Biochemist: The binder covers a surface formed mostly by helices and loops on an ASCH domain-containing protein from Alphaproteobacteria.

The target sequence: MNIALKAGLWYAYGRDARQDIQSRTTFQAVIAGERVSTTRFLSWPGHRRWAALKPGDLVRLYADRDMKGNSLVVEIESSRDINLATCSEELIQLWSRCEGWSVSKGRGLGKALGPALWLRHKLVHVDPQTAPAQASLF

The starting binder: MTEEEIEAVIEAIAEMALEAFEELFPGNKSYSREKVYDAMKKEVRKASKEISSMTREEIIELAKDLASIKIIIDFEKKQ

Predicted complex (target, then binder):
Amino acid sequence: MNIALKAGLWYAYGRDARQDIQSRTTFQAVIAGERVSTTRFLSWPGHRRWAALKPGDLVRLYADRDMKGNSLVVEIESSRDINLATCSEELIQLWSRCEGWSVSKGRGLGKALGPALWLRHKLVHVDPQTAPAQASLF
Amino acid sequence: MTEEEIEAVIEAIAEMALEAFEELFPGNKSYSREKVYDAMKKEVRKASKEISSMTREEIIELAKDLASIKIIIDFEKKQ
Repeated sequence: MNIALKAGLWYAYGRDARQDIQSRTTFQAVIAGERVSTTRFLSWPGHRRWAALKPGDLVRLYADRDMKGNSLVVEIESSRDINLATCSEELIQLWSRCEGWSVSKGRGLGKALGPALWLRHKLVHVDPQTAPAQASLF
Repeated sequence: MTEEEIEAVIEAIAEMALEAFEELFPGNKSYSREKVYDAMKKEVRKASKEISSMTREEIIELAKDLASIKIIIDFEKKQ
């Protein structure tokens, strides 16, 4: 791949099925086009890496938090602040459609964790699965 | 809070705790991030009945405490 990726930025969505609509993992939902955004709470120590992203930046995402095996690349389309506890009904319904989570989950997360960065993205590539014994970039 | 909302919050606190753990042990390769996340989630679940009444500041402190306790628990591995 000869895409200019933003160096050092990656994330793993984990293996749990957390999508309300499809019982899919987050990784599977991105591949299916059902999830086109991610939410990074400002209370999370790692949010600053996401805050540095601009539209057009490329991010590699892994299915596994140990960053082995399946990965894909998304392009950041937009970034904004959002408060899921207090934002308008119209905005949280848009968030719900993009994130693939219910409005109720969003309101609960916002109440517990406070404001977040909300990034919309589009799928650019799904890399071939590399067996864990063949290659690791970490 | 509904059960659905509480579970989502538990998972988000576990993610916060994992990120805090990684700040305490940058570059530590001895432990799987998936296993640390699962352990954090199990510990957060012990507070599930209190989650709906916790402030954001209390939640952040819980995540930091769990990251520190995990370090202590892993002492058994003779690090």

What lies where?

Structural biologist: The binder's first helix runs across target Leu109, Leu113, Trp44 and Pro45. Its second faces the target's Arg65 loop, and its third reaches Ser43 and Ala112 through Gly114. All structures and binding outcomes here are computed predictions, not measurements.

Biochemist: The first trial is A12E. What does the alanine touch?

Structural biologist: Binder Ala12, in the first helix, rests against target Leu113 and hydrogen-bonds to Trp44 through its backbone. Glutamate is predicted to destabilize the complex severely, leaving no reliable pose. This snug, nonpolar spot probably cannot accommodate a larger, charged group.

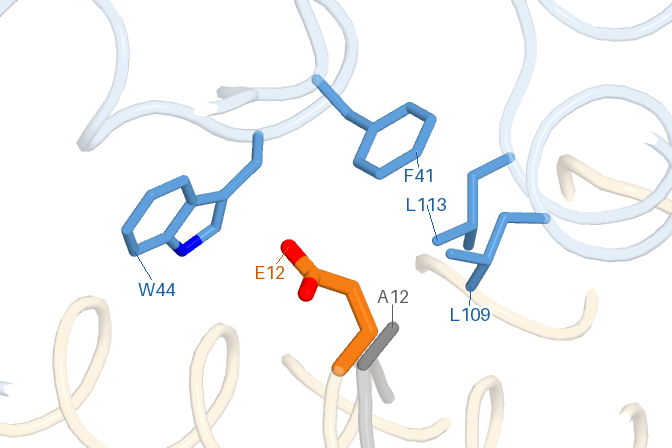
A12E near target Trp44, Leu109 and Leu113, with the old side chain gray, the new one orange and target residues blue. These views use one predicted model apiece and draw its polar contacts as dashes; the text counts only contacts that most of the models share.

Biochemist: What about E34Y, in the second helix?

Structural biologist: Binder Glu34 lies against target Arg65, forming a salt bridge and a hydrogen bond to its backbone, but also sits near the like-charged Asp64. Predicted affinity falls steeply. No dependable pose emerges, though the ring's bulk or the lost charge could be responsible.

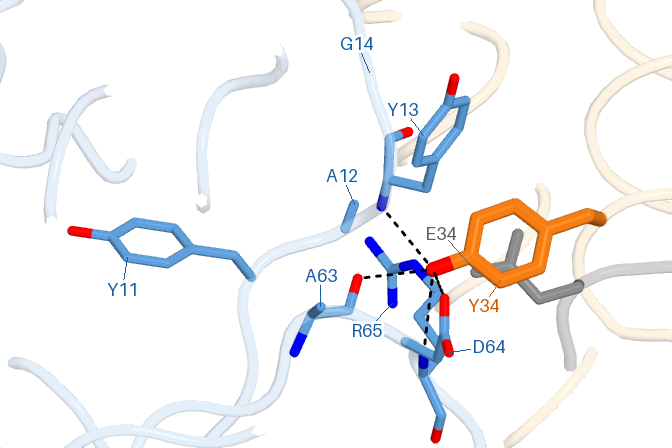
E34Y with target Tyr13, Asp64 and Arg65.

Biochemist: And L18Y together with E19D?

Structural biologist: Binder Leu18 only grazes target Arg65. Binder Glu19 pairs with target Arg40, leans on Pro45 and hydrogen-bonds to the Gly46 backbone. The pair is predicted to be strongly deleterious, and its placement is uncertain. Aspartate may be too short for those contacts, but the tyrosine could equally be at fault.

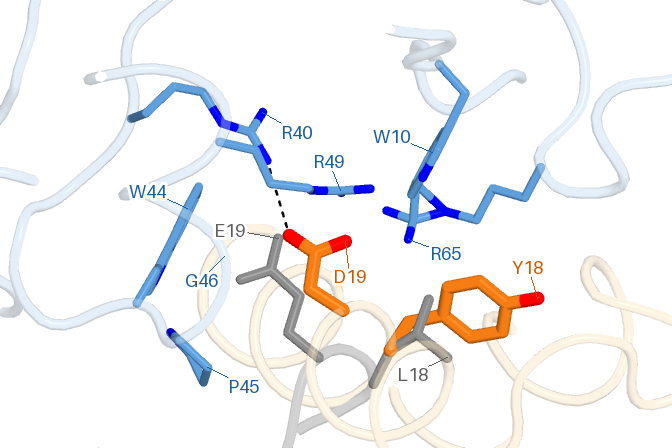
L18Y and E19D with target Arg40, Pro45, Gly46 and Arg65.

Biochemist: How does E34L fare?

Structural biologist: It replaces the same binder glutamate that pairs with target Arg65. In this parent, it is predicted to destabilize the complex greatly. Leucine cannot form a salt bridge, but without a trustworthy pose that explanation remains tentative.

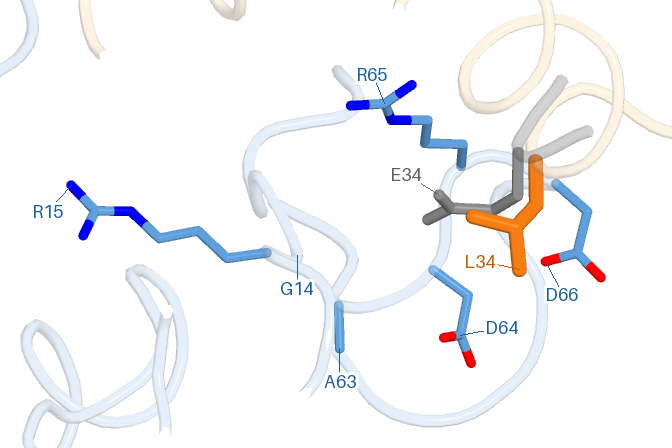
E34L with target Arg15, Asp64 and Arg65.

Biochemist: What happens with E61Q?

Structural biologist: Binder Glu61, in the third helix, has no persistent contact with the target. The mutation is predicted to be beneficial, so this design becomes the parent. Glutamine makes no lasting contact either, and the interface does not explain the gain.

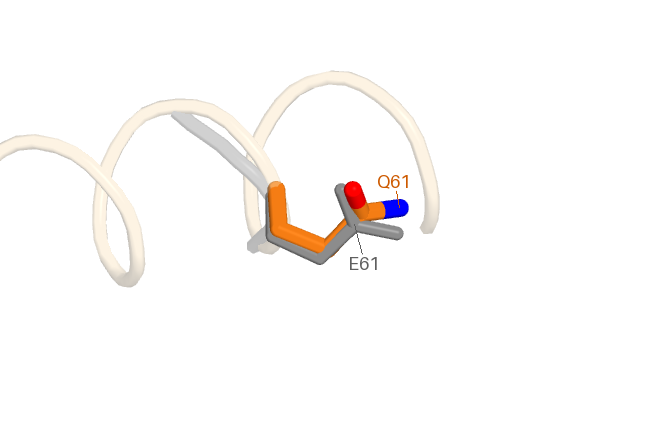
E61Q, with no target residue near enough to draw.

Biochemist: Next comes A8P with M16V.

Structural biologist: Both are in the binder's first helix, where Ala8 touches target Lys105 and Leu109, and Met16 lies against target Trp44. Predicted affinity drops sharply, with no credible pose. Proline can break a helix and valine shortens the reach, but this trial cannot separate their effects.

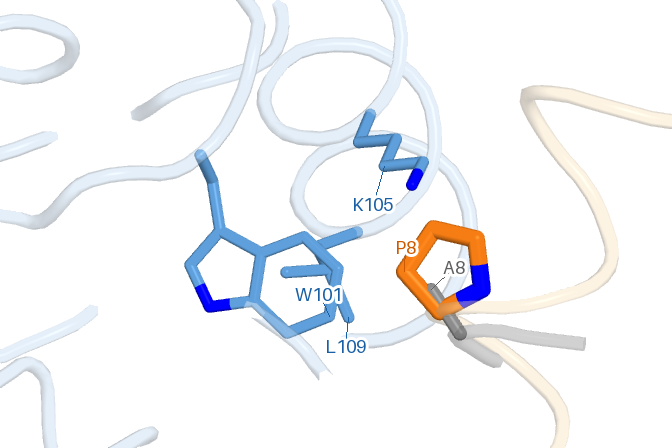
A8P with target Trp101, Lys105 and Leu109.

Biochemist: What do E15Q and R56Q do together?

Structural biologist: In the parent, binder Glu15 touches target Trp44, hydrogen-bonds to Tyr11 and forms a salt bridge with Arg65. Binder Arg56 lies along target Leu113 and Gly114. The combination is predicted to be highly deleterious. The pose is unreliable, and either the lost charge pairing or the shorter side chain at 56 might matter.

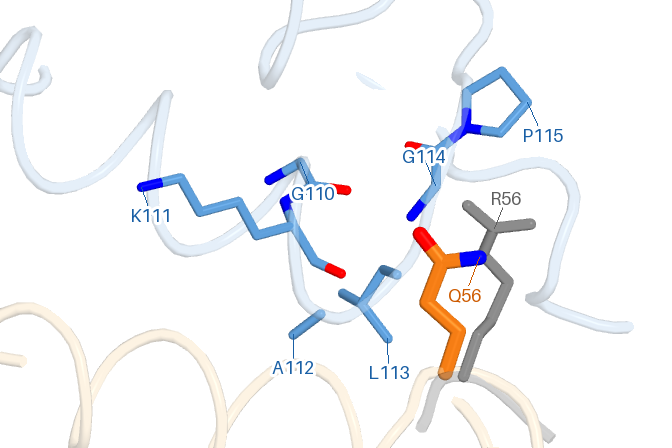
R56Q, overlaid on the parent's pose, with target Ala112, Leu113 and Gly114.

Biochemist: And E23D with R33P?

Structural biologist: Binder Glu23 contacts target Pro45. Binder Arg33 lies against target Arg65, hydrogen-bonds to that residue's backbone, and uses its own backbone to bond with Asp66. A large fall in affinity is predicted. Neither replacement keeps a steady contact, and despite new contacts elsewhere, binder Ala12 loses target Trp44 and Leu113. Proline lacks a backbone NH, which may help unseat the binder, though the aspartate could contribute.

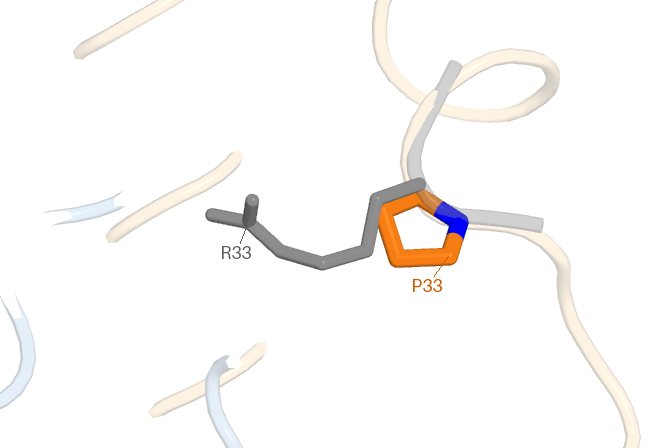
R33P, with the parent overlaid on the new pose and no target residue near enough to draw.

Biochemist: What about M16V alone?

Structural biologist: This takes away the binder methionine resting on target Trp44. By itself it is predicted to destabilize the complex severely, and no convincing pose remains. Short, branched valine probably covers the tryptophan less well, and it also suits helices poorly.

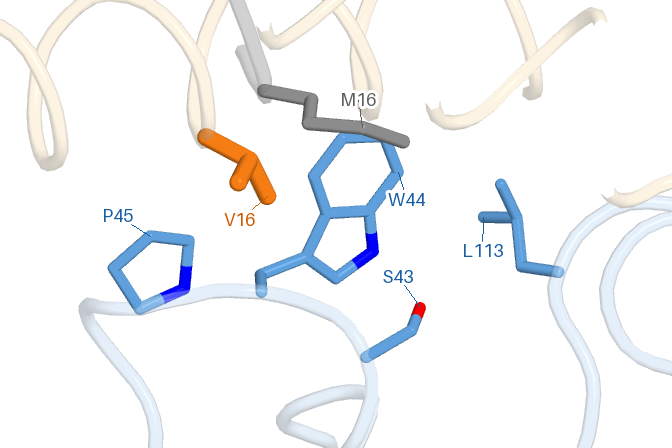
M16V with target Ser43, Trp44 and Pro45.

Biochemist: The next trial combines E5Q and A20F.

Structural biologist: Binder Glu5 touches and hydrogen-bonds to target Ser104, while binder Ala20 just brushes target Pro45. Together they are predicted to stabilize the complex, and both join E61Q in the parent. Gln5 bonds to the Ser104 backbone and also touches target Gly108, while Phe20 settles against Pro45. Binder Ala8 and Met16 gain contacts with target Trp101 and Ser43, respectively. Aromatic rings pair well with proline, a plausible benefit, but neither mutation can take sole credit.

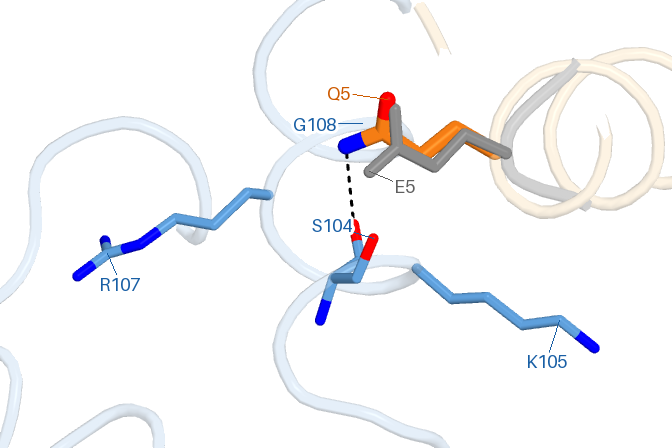
E5Q with target Ser104, Lys105 and Gly108.

Biochemist: What does E34L do in this parent?

Structural biologist: Here binder Glu34 touches target Arg15, Asp64 and Arg65, still with the salt bridge and backbone hydrogen bond to Arg65. This time the mutation is predicted to be neutral, so the parent stays. Leucine keeps only its packing against Arg65, while binder Glu23 gains a salt bridge with target Arg48. Escaping repulsion from Asp64, or better anchoring elsewhere, may offset the loss. The glutamate's importance seems to depend on the rest of the binder.

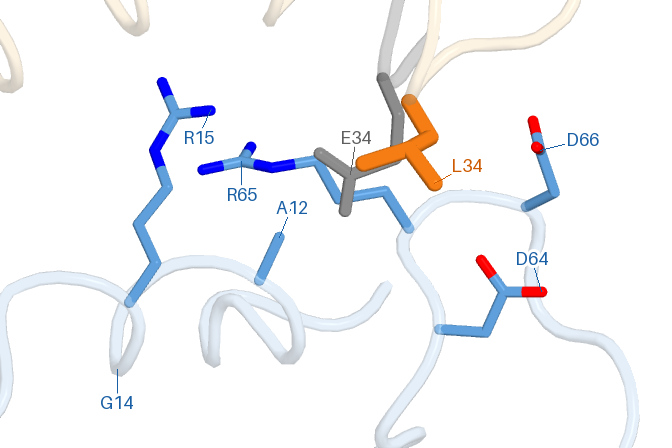
E34L with target Arg15, Asp64, Arg65 and Asp66.

Biochemist: How about R33A plus I60F?

Structural biologist: Binder Arg33 holds target Arg65 and Asp66, and binder Ile60 rests on target Ser43. Predicted affinity falls. Ala33 touches target Trp10 and Arg65 and bonds to Asp64 through its backbone, while Phe60 hardly reaches Ser43. Contacts also shift along the first helix, where Ala12 loses target Trp44 and Leu113, and Glu15 trades target Arg65 for Arg40. Either mutation could drive this apparently poorer seating.

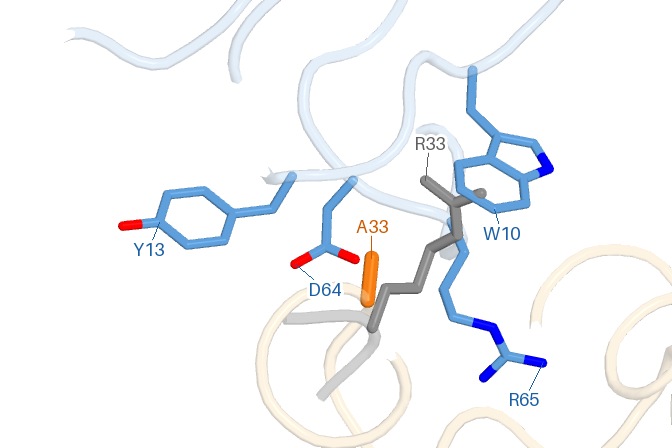
R33A, with the parent overlaid on the new pose, near target Trp10, Asp64 and Arg65.

Biochemist: And E15D?

Structural biologist: Binder Glu15 lies against target Trp44 and pairs with Arg65. Predicted affinity is essentially unchanged, and the glutamate stays. Aspartate gives up the tryptophan contact but retains the salt bridge, suggesting that charge matters more than length here.

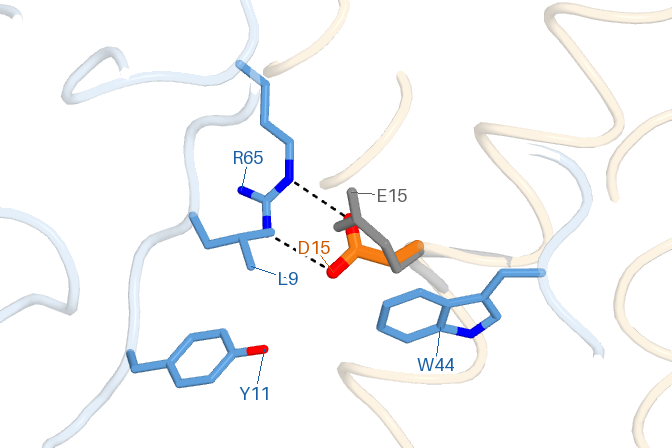
E15D with target Tyr11, Trp44 and Arg65.

Biochemist: What follows from M16V with E19R?

Structural biologist: Binder Met16 now spans target Ser43 and Trp44, while binder Glu19 touches target Pro45 and bonds to the Gly46 backbone. The pair is predicted to be strongly deleterious. Val16 keeps only Trp44. Arg19 still touches Pro45, but loses the hydrogen bond and sits near target Arg40 and Arg49. Binder Ala12 also loses its contacts. Charge repulsion is plausible, although M16V alone carries a large predicted penalty in an earlier parent.

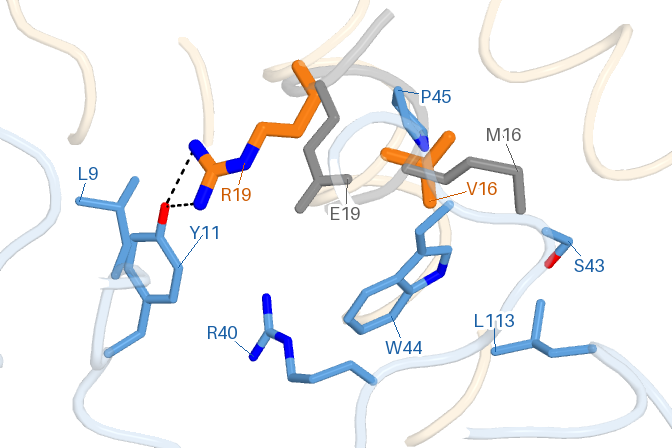
M16V and E19R with target Arg40, Ser43, Trp44 and Pro45.

Biochemist: What about A12K?

Structural biologist: Binder Ala12 still sits against target Leu113, with its backbone bonded to Trp44. Lysine is predicted to destabilize the complex greatly. It touches target Trp44, Trp101, Leu109 and Leu113, but the backbone hydrogen bond disappears and binder Met16 leaves target Ser43. As with glutamate, a long, charged side chain seems to fit this nonpolar hollow poorly, however much it touches.

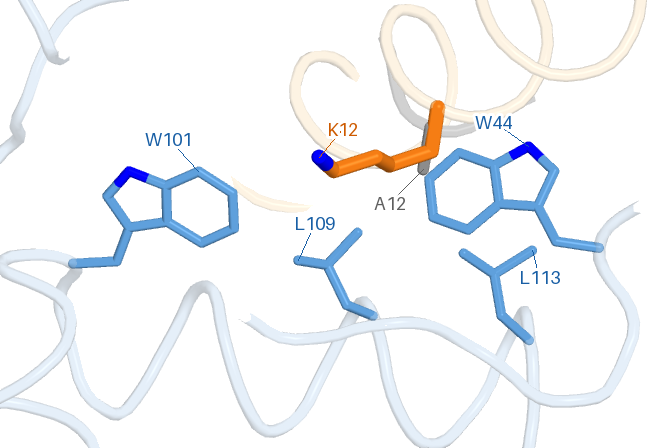
A12K with target Trp44, Trp101, Leu109 and Leu113.

Biochemist: And A12G?

Structural biologist: This removes the binder methyl group that meets target Leu113. It is predicted to be neutral, and the parent is kept. Glycine loses that contact but preserves the backbone bond to Trp44, so close approach probably matters more than the methyl itself.

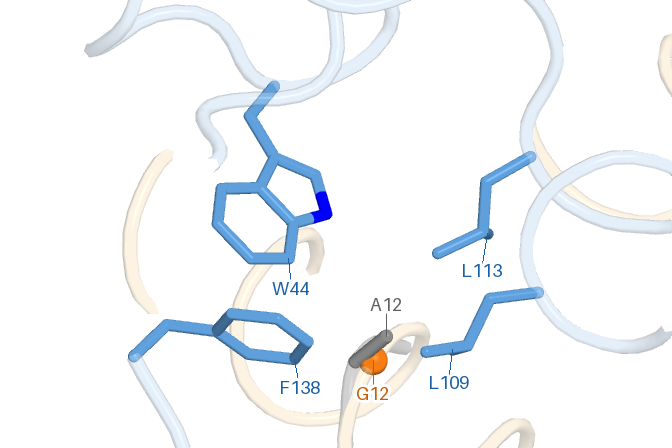
A12G with target Trp44, Leu109 and Leu113.

Biochemist: Which design comes out best overall?

Structural biologist: The one carrying E5Q, A20F and E61Q. It has a confidently modelled interface and higher predicted affinity than the starting binder.

Its sequence: MTEEQIEAVIEAIAEMALEFFEELFPGNKSYSREKVYDAMKKEVRKASKEISSMTREEIIQLAKDLASIKIIIDFEKKQ

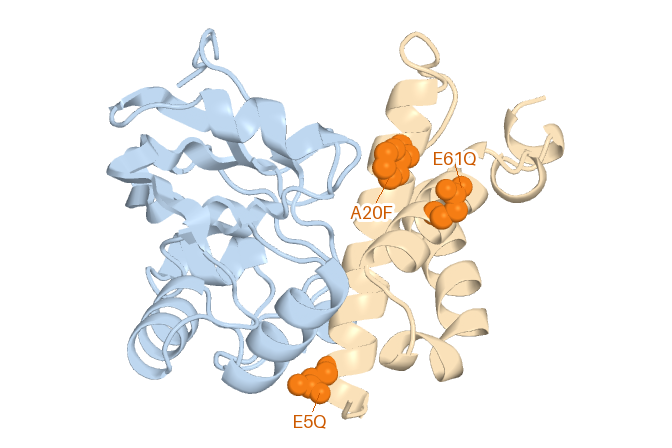
The final complex, with the target pale blue, the binder pale orange and the side chains that differ from the start as orange spheres.

Biochemist: So what does this target want from a binder?

Structural biologist: The predictions favor a first helix seated close to target Trp44 and Leu113. That means alanine or glycine at binder position 12, with methionine at 16 covering the tryptophan. Binder Ala8 and Val9 supply compact nonpolar contacts with target Leu109. Gln5 and Phe20 are favored as a pair, meeting target Ser104 and Pro45.

Near the target's arginines, the predictions support an acidic residue at binder position 15 and, less certainly, glutamate at 19. Binder Glu34 is the safer choice beside target Arg65, although leucine is tolerated in the final background. Binder Arg33, Arg56 and Ile60 are worth keeping, though none is changed alone, and Gln61 is favored for reasons the contacts leave open.

The predictions argue against long, charged side chains at binder position 12, valine at 16 and, in the starting background, tyrosine at 34. Prolines in the contacting helices and a positive charge at 19 also look risky, though that evidence comes only from paired mutations.